Interviewer: The target is the helix-turn-helix type 11 domain-containing protein from Anaerolineaceae: MDKTNKTEPAVGGGGQGLRTRGSVRYLDYTLVNILRQLPAGEKISMTDLAAARGCSERELRARIEALRRAGYPILSSTAKGGSGYWLDPAPEAVKQWKARTVRRAVKIIGLANAVQLELWDGDDEHNLDN

The starting antibody Fv, numbered sequentially along each chain, is: VH: EVQLQQSGADLVKPGASVKLSCTASGFTFTGYQMHWVKQRPEQGLEWIGRIFPGNGSTKYDPKFQGKATITTDTSSNTAYLQLSSLTSEDTAVYYCASVNFADDDYTEYWGQGTSVTVSS VL: DIQMTQSPASLSASVGETVTITCRASGNIRGNLAWYQQKQGKSPQLLVYSASNLADGVPSRFSGSGSGTQYSLKINSLQPEDFGSYYCQHYNVYYRTFGGGTKLEIK

The two are predicted to dock like this:
């Protein structure tokens, strides 16, 4: 075995040493390494992951997004008793995460579409928020 | 130069408390985990616990729950280990270590150790 | 949490011999294992990380291997400077667990 067997992450191609928020060409592979070192079955909270990486939570979310766009199977859950991030390439886990994520997105779109100015008449403030 | 500098040796009485320090220089403290390790004379290494300096989150080995308290002061790049209710079993050298999880640049620094002697 | 069992606790060998130290984990640790050397009176020094990667500056006569729950450190052609204590350690993002250690003495 090659004792210098450090390998680049499989996707993203050349983000080592270059970590900029908002750039799809620069990927934070250190986050992938941290996630690979979770104990089996464990999740890591946003606050702990940001602290372990040494970045803000806002920066963390942007970097996770870039990694997801590059195909890294970084899953997450907001379920009570088990919120956090983890790395899981299993097709069933990815499918379940995608389904949950789509359901949340549809809910958000539905809320945005519920506001209708034609229901607001301006003459009766009691028509608000019902 | 990267360095972890630990506080000097302590001689303390049973029942007292002691607070050890570990000051980092030459790297960004909040980007690392800080760990504490105990070694009694002629004995093996025991992991005490660690802290994420960025949010103060700690984890302790069950044997040290209630004995050890790990804190940090990020403005001074210093981690602390407080040991309470000292007994002769606490006589040991205590090491701090900093760890970065970069796979291709697995980076780990150790302090020189602090000797604590508990005697009546 | 994961527990590590290291063997042997002590080992006597002559310069030029080859020795093997082993560690068993209580559960699958997926290669998240380090080996340390400690000389008397000094801080531990990293030899191997990720089960088989040699740390910078470590002589090639050291090698780590293993997977799952079983791991080994092999030292080929012992030199006088190799005598001391050796520890395995499982690590993950939250905690670390040391093996009991192996004292390697000159025969």
């Amino acid at each position: 075995m090659d004792k210098t067997n450090k390998t680049e992450p499989a996707v993203g191609g050349g983000g080592q040493g270059l970590r900029t928020r908002g750039s799809v060409r620069y990927l934070d592979y250190t986050l992938v390494n941290i996630l690979r070192q979770l104990p089996a079955g464990e999740k890591i909270s946003m606050t702990d992951l940001a602290a372990a990486r040494g970045c803000s939570e806002r920066e963390l979310r942007a970097r996770i997004e870039a990694l997801r766009r590059a195909g890294y199977p970084i899953l997450s859950s907001t379920a009570k008793g088990g919120s956090g991030y983890w790395l899981d390439p299993a097709p069933e886990a990815v499918k379940q995460w995608k389904a949950r994520t789509v359901r949340r997105a549809v809910k958000i779109i539905g809320l945005a579409n519920a506001v209708q100015l034609e229901l607001w008449d301006g003459d009766d403030e009691h028509n608000l928020d019902n | 130069e990267v360095q972890l500098q630990q506080s000097g040796a302590d001689l303390v009485k049973p029942g007292a408390s002691v607070k050890l320090s570990c000051t980092a220089s030459g790297f960004t403290f909040t980007g690392y985990q800080m760990h504490w390790v105990k070694q009694r004379p002629e004995q093996g290494l025991e992991w005490i616990g660690r802290i994420f300096p960025g949010n103060g989150s700690t984890k302790y080995d069950p044997k040290f729950q209630g004995k050890a308290t790990i804190t940090t002061d990020t403005s001074s790049n210093t981690a602390y280990l407080q040991l309470s209710s000292l007994t002769s079993e606490d006589t040991a050298v205590y090491y701090c270590a900093s760890v970065n999880f970069a796979d291709d640049d697995y980076t780990e620094y150790w302090g020189q150790g602090t000797s604590v002697t508990v005697s009546s | 949490d994961i527990q590590m069992t290291q063997s042997p606790a002590s080992l006597s060998a002559s310069v030029g011999e080859t020795v093997t130290i082993t560690c068993r984990a209580s559960g699958n640790i997926r290669g998240n294992l380090a080996w340390y050397q400690q000389k008397q009176g000094k801080s531990p020094q990293l030899l191997v990380y990720s089960a088989s990667n040699l740390a910078d500056g470590v002589p090639s006569r050291f090698s780590g291997s293993g997977s799952g729950t079983q791991y080994s450190l092999k030292i080929n052609s012992l030199q006088p400077e190799d005598f001391g204590s050796y520890y395995c350690q499982h690590y993950n993002v939250y905690y670390r667990t040391f093996g009991g250690g192996t004292k390697l003495e000159i025969k």

Designer: Every structure and effect here is predicted; none is measured.

Interviewer: The first variant pairs heavy-chain N55K with light-chain Y94P. Asn55 hydrogen-bonds to target Thr47 and Asp48 and touches Ala51, while Tyr94 bonds to target Asp48 and rests against Ile44. Would the pair hurt the binder's grip?

Designer: Yes, predicted binding weakens sharply, and no reliable bound structure emerges. Losing two partners of target Asp48 may be responsible, but neither substitution can be singled out.

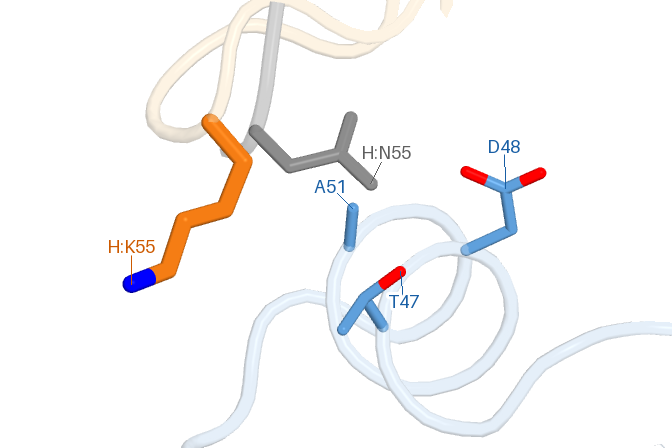
Heavy-chain N55K laid onto the parent's pose near target Thr47, Asp48 and Ala51, with the old side chain gray, the new one orange and the target blue. Throughout, dashed lines are the polar contacts of just the one model drawn; the text counts only contacts that most of the models share.

Interviewer: Heavy-chain Asp103 has no stable contact, and Asp105 grazes target Lys6. Briefly: D103N with D105E, and binding?

Designer: Little predicted effect, so the parent sequence stays. Asn103 remains unengaged, and Glu105 brushes target Met1, Lys3 and Lys6. As the binder shifts, heavy-chain Phe101 gains contacts, perhaps offsetting those lost at target Gln37.

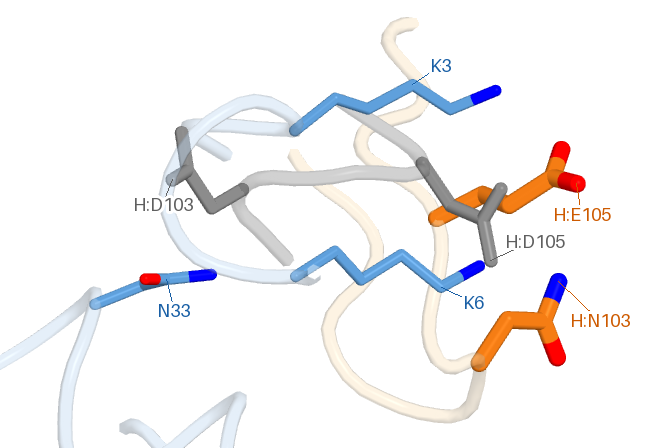
Heavy-chain D103N and D105E, with target Lys3, Lys6 and Asn33.

Interviewer: Should I expect heavy-chain D103E, at that same unengaged aspartate, to boost binding?

Designer: Yes, a boost is predicted, and it enters the parent sequence. Glu103 just reaches target Tyr29, Thr30 and Asn33. The pose shifts, and light-chain Tyr94 moves its hydrogen bond from target Asp48 to the Lys43 backbone. Extra length may help, though such faint contacts explain little.

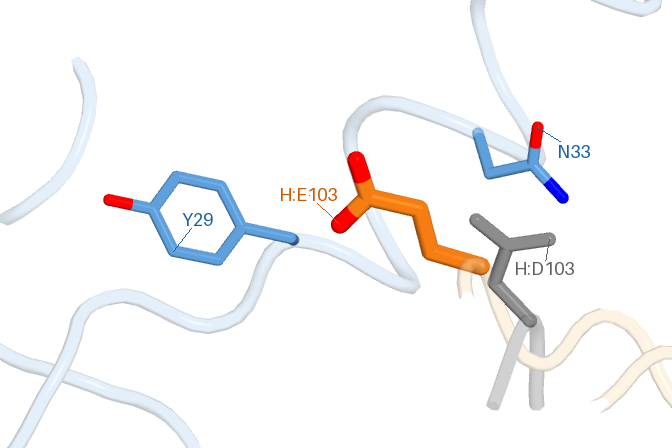
Heavy-chain D103E, with target Tyr29 and Asn33.

Interviewer: Heavy-chain Ala102 lightly touches target Thr30. Would A102H loosen the grip?

Designer: Yes, it is expected to weaken binding. His102 only skims target Thr30 and Asn33, and the binder shifts, possibly to accommodate a ring that adds little packing.

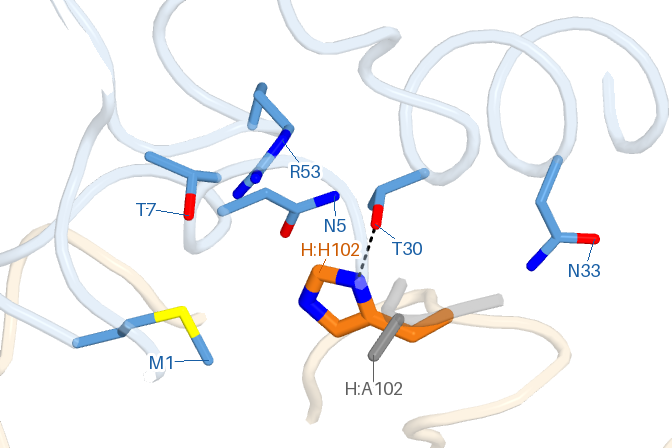
Heavy-chain A102H, with target residues including Thr30, Asn33 and Arg53.

Interviewer: Light-chain Tyr94 now lies against target Pro39 and Ile44 and bonds to the Lys43 backbone. What does Y94R do to binding?

Designer: It improves predicted binding and is kept. Arg94 packs against target Leu38 and Ile44 and forms a salt bridge with Glu42. Its long, positively tipped side chain probably suits a hydrophobic patch bordered by an acid. In the shifted pose, heavy-chain Arg50 also pairs with target Asp48, although light-chain Val93 loses contacts with target Gln37.

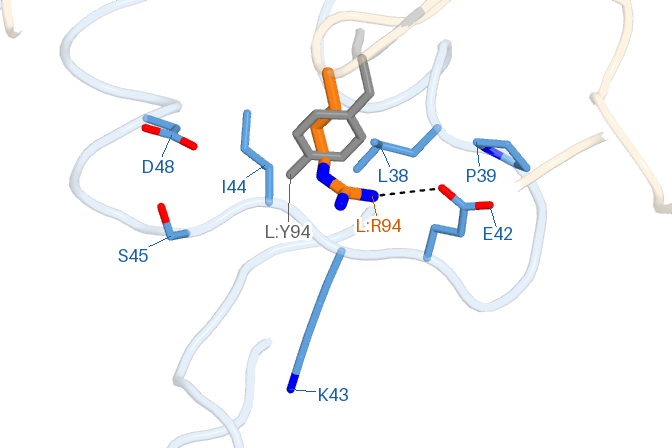
Light-chain Y94R, with target residues including Leu38, Glu42 and Ile44.

Interviewer: Heavy-chain Tyr106 grazes target Gln37, and light-chain Arg96 has no lasting contact. Should I expect Y106L with R96S to strengthen binding?

Designer: Yes, a gain is predicted, and both carry forward. The Leu106 backbone hydrogen-bonds to target Lys3 and Thr4, light-chain Tyr91 meets that same lysine, and Ser96 stays unengaged. Smaller side chains may make room for the target's N-terminus, but their separate contributions are unknown.

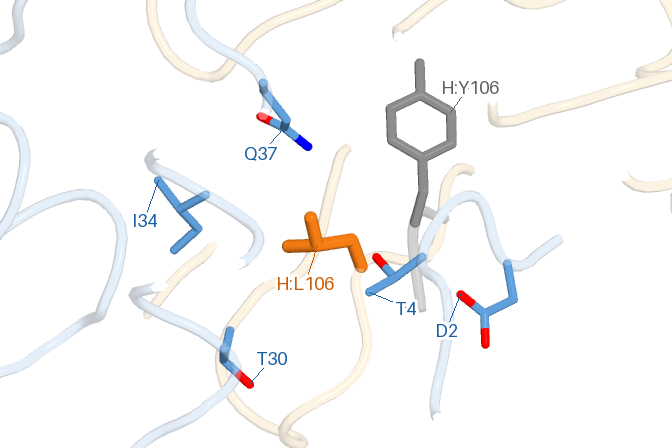
Heavy-chain Y106L, with target Asp2, Thr4, Thr30, Ile34 and Gln37.

Interviewer: Heavy-chain Gly31 brushes the target from Ala51 to Gly54. Would G31L hurt the grip?

Designer: Yes, modelled binding falls steeply. Leu31 finds no stable partner, the binder shifts, and packing is lost at target Ala51, Lys3 and Leu38. Glycine's small size or backbone freedom probably suits the end of this target helix.

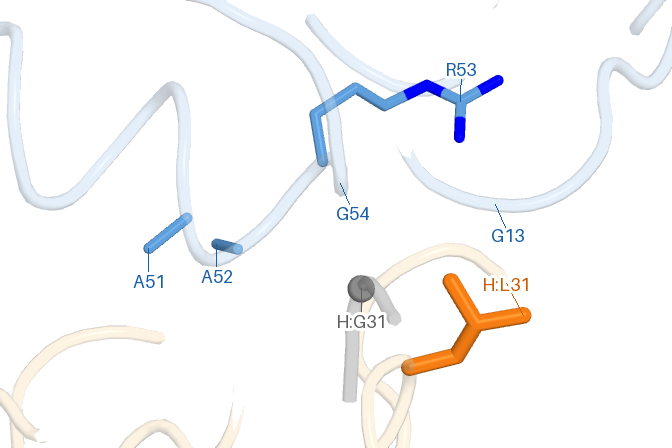
Heavy-chain G31L, with target Gly13 and Ala51 through Gly54.

Interviewer: Light-chain Val93 nestles against target Ile34, Leu38 and Ile44, and its backbone bonds to Gln37. Briefly: V93A and binding?

Designer: A large predicted loss. Ala93 hardly reaches target Ile34, Gln37, Ile44 and Ala52, and neighboring light-chain Asn92 loses packing too. Valine's two extra methyl groups seem needed to fill this hydrophobic patch.

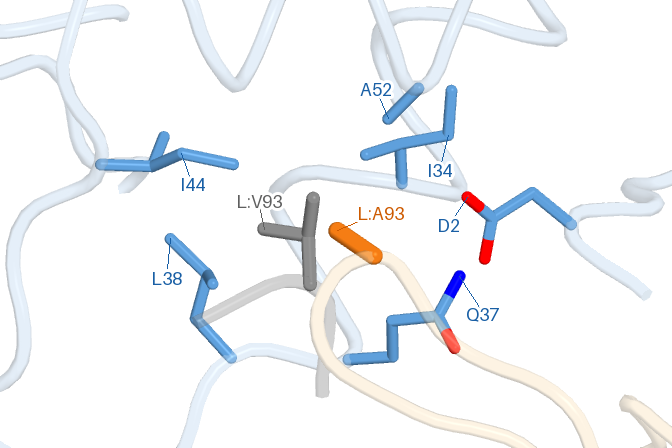
Light-chain V93A, with target residues including Ile34, Leu38 and Ile44.

Interviewer: Light-chain Arg30 hydrogen-bonds to the backbones of target Leu38 and Leu87, touches Pro39, and bonds through its own backbone to Arg36. Should I expect R30K to boost binding?

Designer: No, expect a decline. Lys30 bonds to the backbones of target Arg36 and Leu38 but misses Leu87 and Pro39. Charge is preserved, so arginine's broad tip, with several hydrogen-bond donors, is probably what matters.

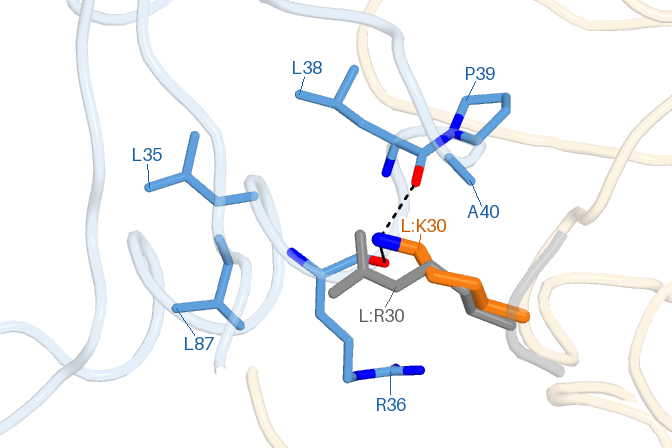
Light-chain R30K, with target residues including Arg36, Leu38, Pro39 and Leu87.

Interviewer: Heavy-chain Phe101 contacts target Ile34 and Ala52, and its backbone bonds to Arg53. Heavy-chain Glu103 now has no steady partner. Would F101T with E103R hurt the grip?

Designer: No, predicted binding improves, and both join the parent sequence. Thr101 retains the contacts with target Ile34 and Arg53 and hydrogen-bonds to the Ala52 backbone, while Arg103 only grazes target Arg53. Threonine's methyl and hydroxyl may suit this partly polar spot, though either substitution could account for the gain.

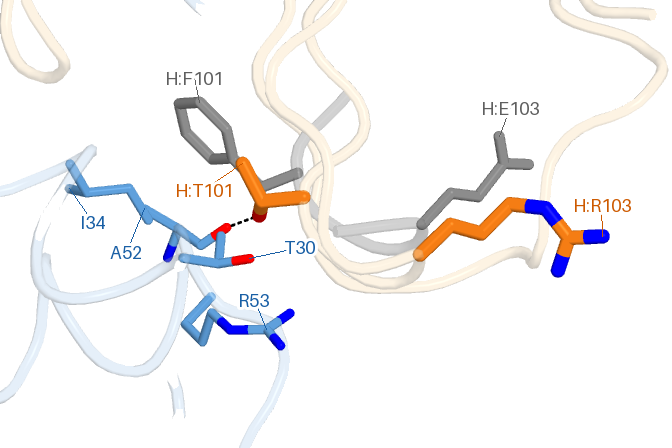
Heavy-chain F101T and E103R, with target Thr30, Ile34, Ala52 and Arg53.

Interviewer: Light-chain Arg30 keeps its hydrogen bonds and now lies along target Arg36, Pro39 and Ala40. What does R30Y do to binding?

Designer: It severely impairs predicted binding. The binder adopts a different pose, with Tyr30 against target Gln37. A ring with one hydroxyl apparently cannot reproduce arginine's bonding network.

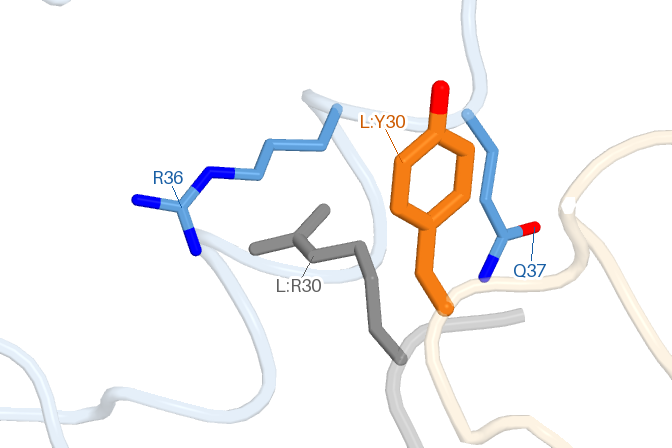
Light-chain R30Y, with the parent laid onto the new pose beside target Arg36 and Gln37.

Interviewer: Light-chain Tyr95 rests against target Glu42 and hydrogen-bonds to it. Should I expect Y95L to help binding?

Designer: No, expect a steep decline. Leu95 makes no lasting contact, and the binder sits differently. Leucine has no hydroxyl to offer the glutamate, which may remove an anchor.

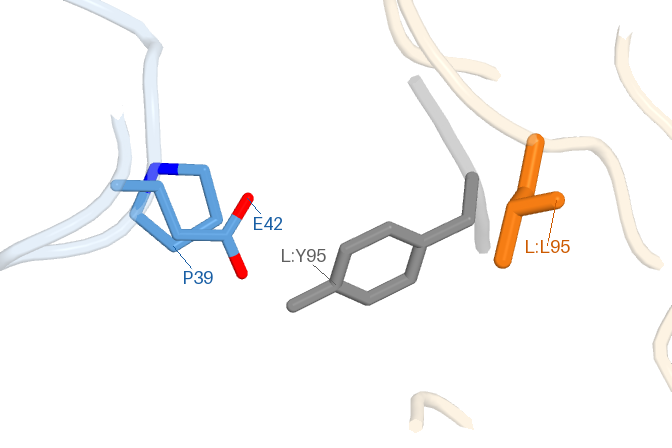
Light-chain Y95L, with target Pro39 and Glu42.

Interviewer: Light-chain His90 sits against target Pro39. Would H90F weaken the grip?

Designer: Yes, greatly, according to the prediction. Phe90 still meets that proline, but the pose shifts, and the heavy chain loses contacts with target Thr4, Ala51 and Arg53 despite gains elsewhere. The local contact doesn't explain this; perhaps histidine's polar ring helps shape its own loop.

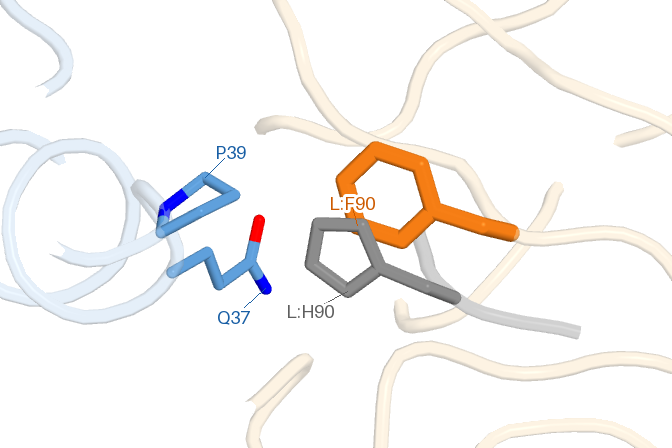
Light-chain H90F, with target Gln37 and Pro39.

Interviewer: Light-chain Ile29 skims target Pro39, and light-chain framework residue Tyr49 contacts target Asp2 and Lys3. Briefly: I29K with Y49F, and binding?

Designer: Much weaker, as modelled. Neither new residue holds a contact, and light-chain Asn28 and Arg30 lose bonds to target Ala40 and Leu38, respectively. Lysine may unsettle its loop, or the missing hydroxyl may loosen the target's N-terminus; this variant cannot separate the two.

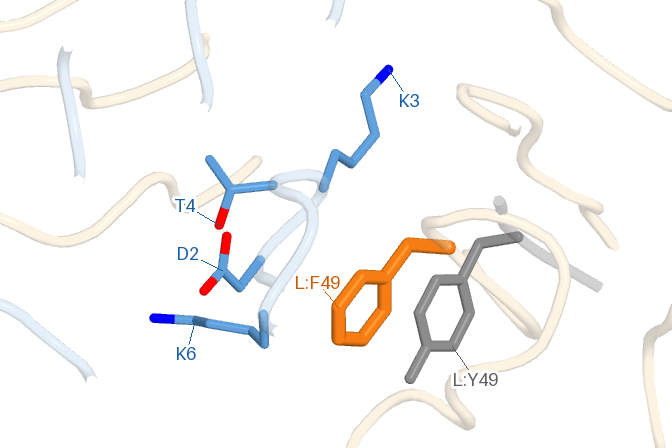
Light-chain Y49F, with target Asp2, Lys3, Thr4 and Lys6.

Interviewer: Light-chain Asn92 packs against target Gln37 and Pro39. Should I expect N92L to boost binding?

Designer: No, expect a large drop. No dependable pose emerges, so the cause is uncertain. Leucine is similar in size, which suggests that the polar amide matters.

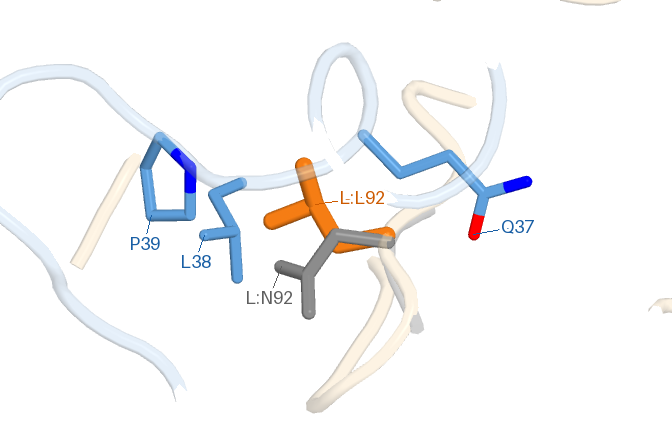
Light-chain N92L, with target Gln37, Leu38 and Pro39.

Interviewer: Which design comes out best?

Designer: The one carrying heavy-chain F101T, D103R and Y106L with light-chain Y94R and R96S. It has a confidently modelled interface and is predicted to bind far better than the start: VH: EVQLQQSGADLVKPGASVKLSCTASGFTFTGYQMHWVKQRPEQGLEWIGRIFPGNGSTKYDPKFQGKATITTDTSSNTAYLQLSSLTSEDTAVYYCASVNTARDDLTEYWGQGTSVTVSS VL: DIQMTQSPASLSASVGETVTITCRASGNIRGNLAWYQQKQGKSPQLLVYSASNLADGVPSRFSGSGSGTQYSLKINSLQPEDFGSYYCQHYNVRYSTFGGGTKLEIK

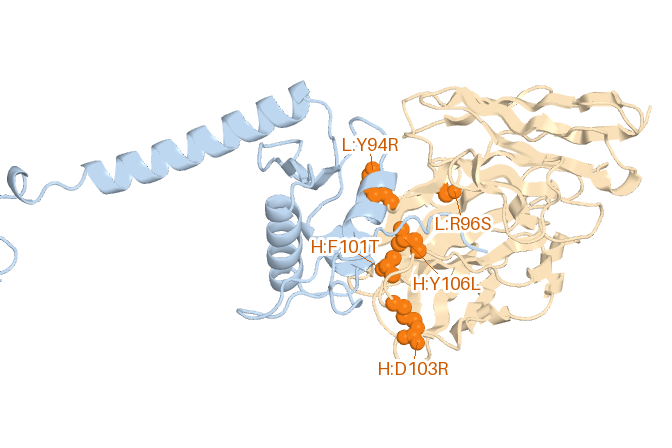
The final complex, with the target pale blue, the binder pale orange and side chains that differ from the start as orange spheres.

Interviewer: What does this target want from a binder?

Designer: The predictions favor a close light-chain fit around target residues 34 to 44. That means light-chain Arg30 for backbone hydrogen bonds, Val93 for hydrophobic packing, Arg94 and Tyr95 to engage target Glu42, and polar His90 and Asn92 beside target Pro39.

On the heavy chain, they favor aromatic Phe52 against the helix bearing target Asp48, with Asn55 and Ser57 hydrogen-bonding to that acid. Compact Thr101 and aliphatic Leu106 cover target Ile34, though each arrives with a second substitution. Heavy-chain Glu108 and light-chain Tyr49 and Tyr91 hold target Lys3 through charge and packing.

They argue against bulk at heavy-chain 31 and 102, shrinking light-chain Val93, replacing light-chain Arg30 even with lysine, and purely hydrophobic side chains at light-chain 90, 92 and 95. They also disfavor heavy-chain N55K with light-chain Y94P, and light-chain I29K with Y49F.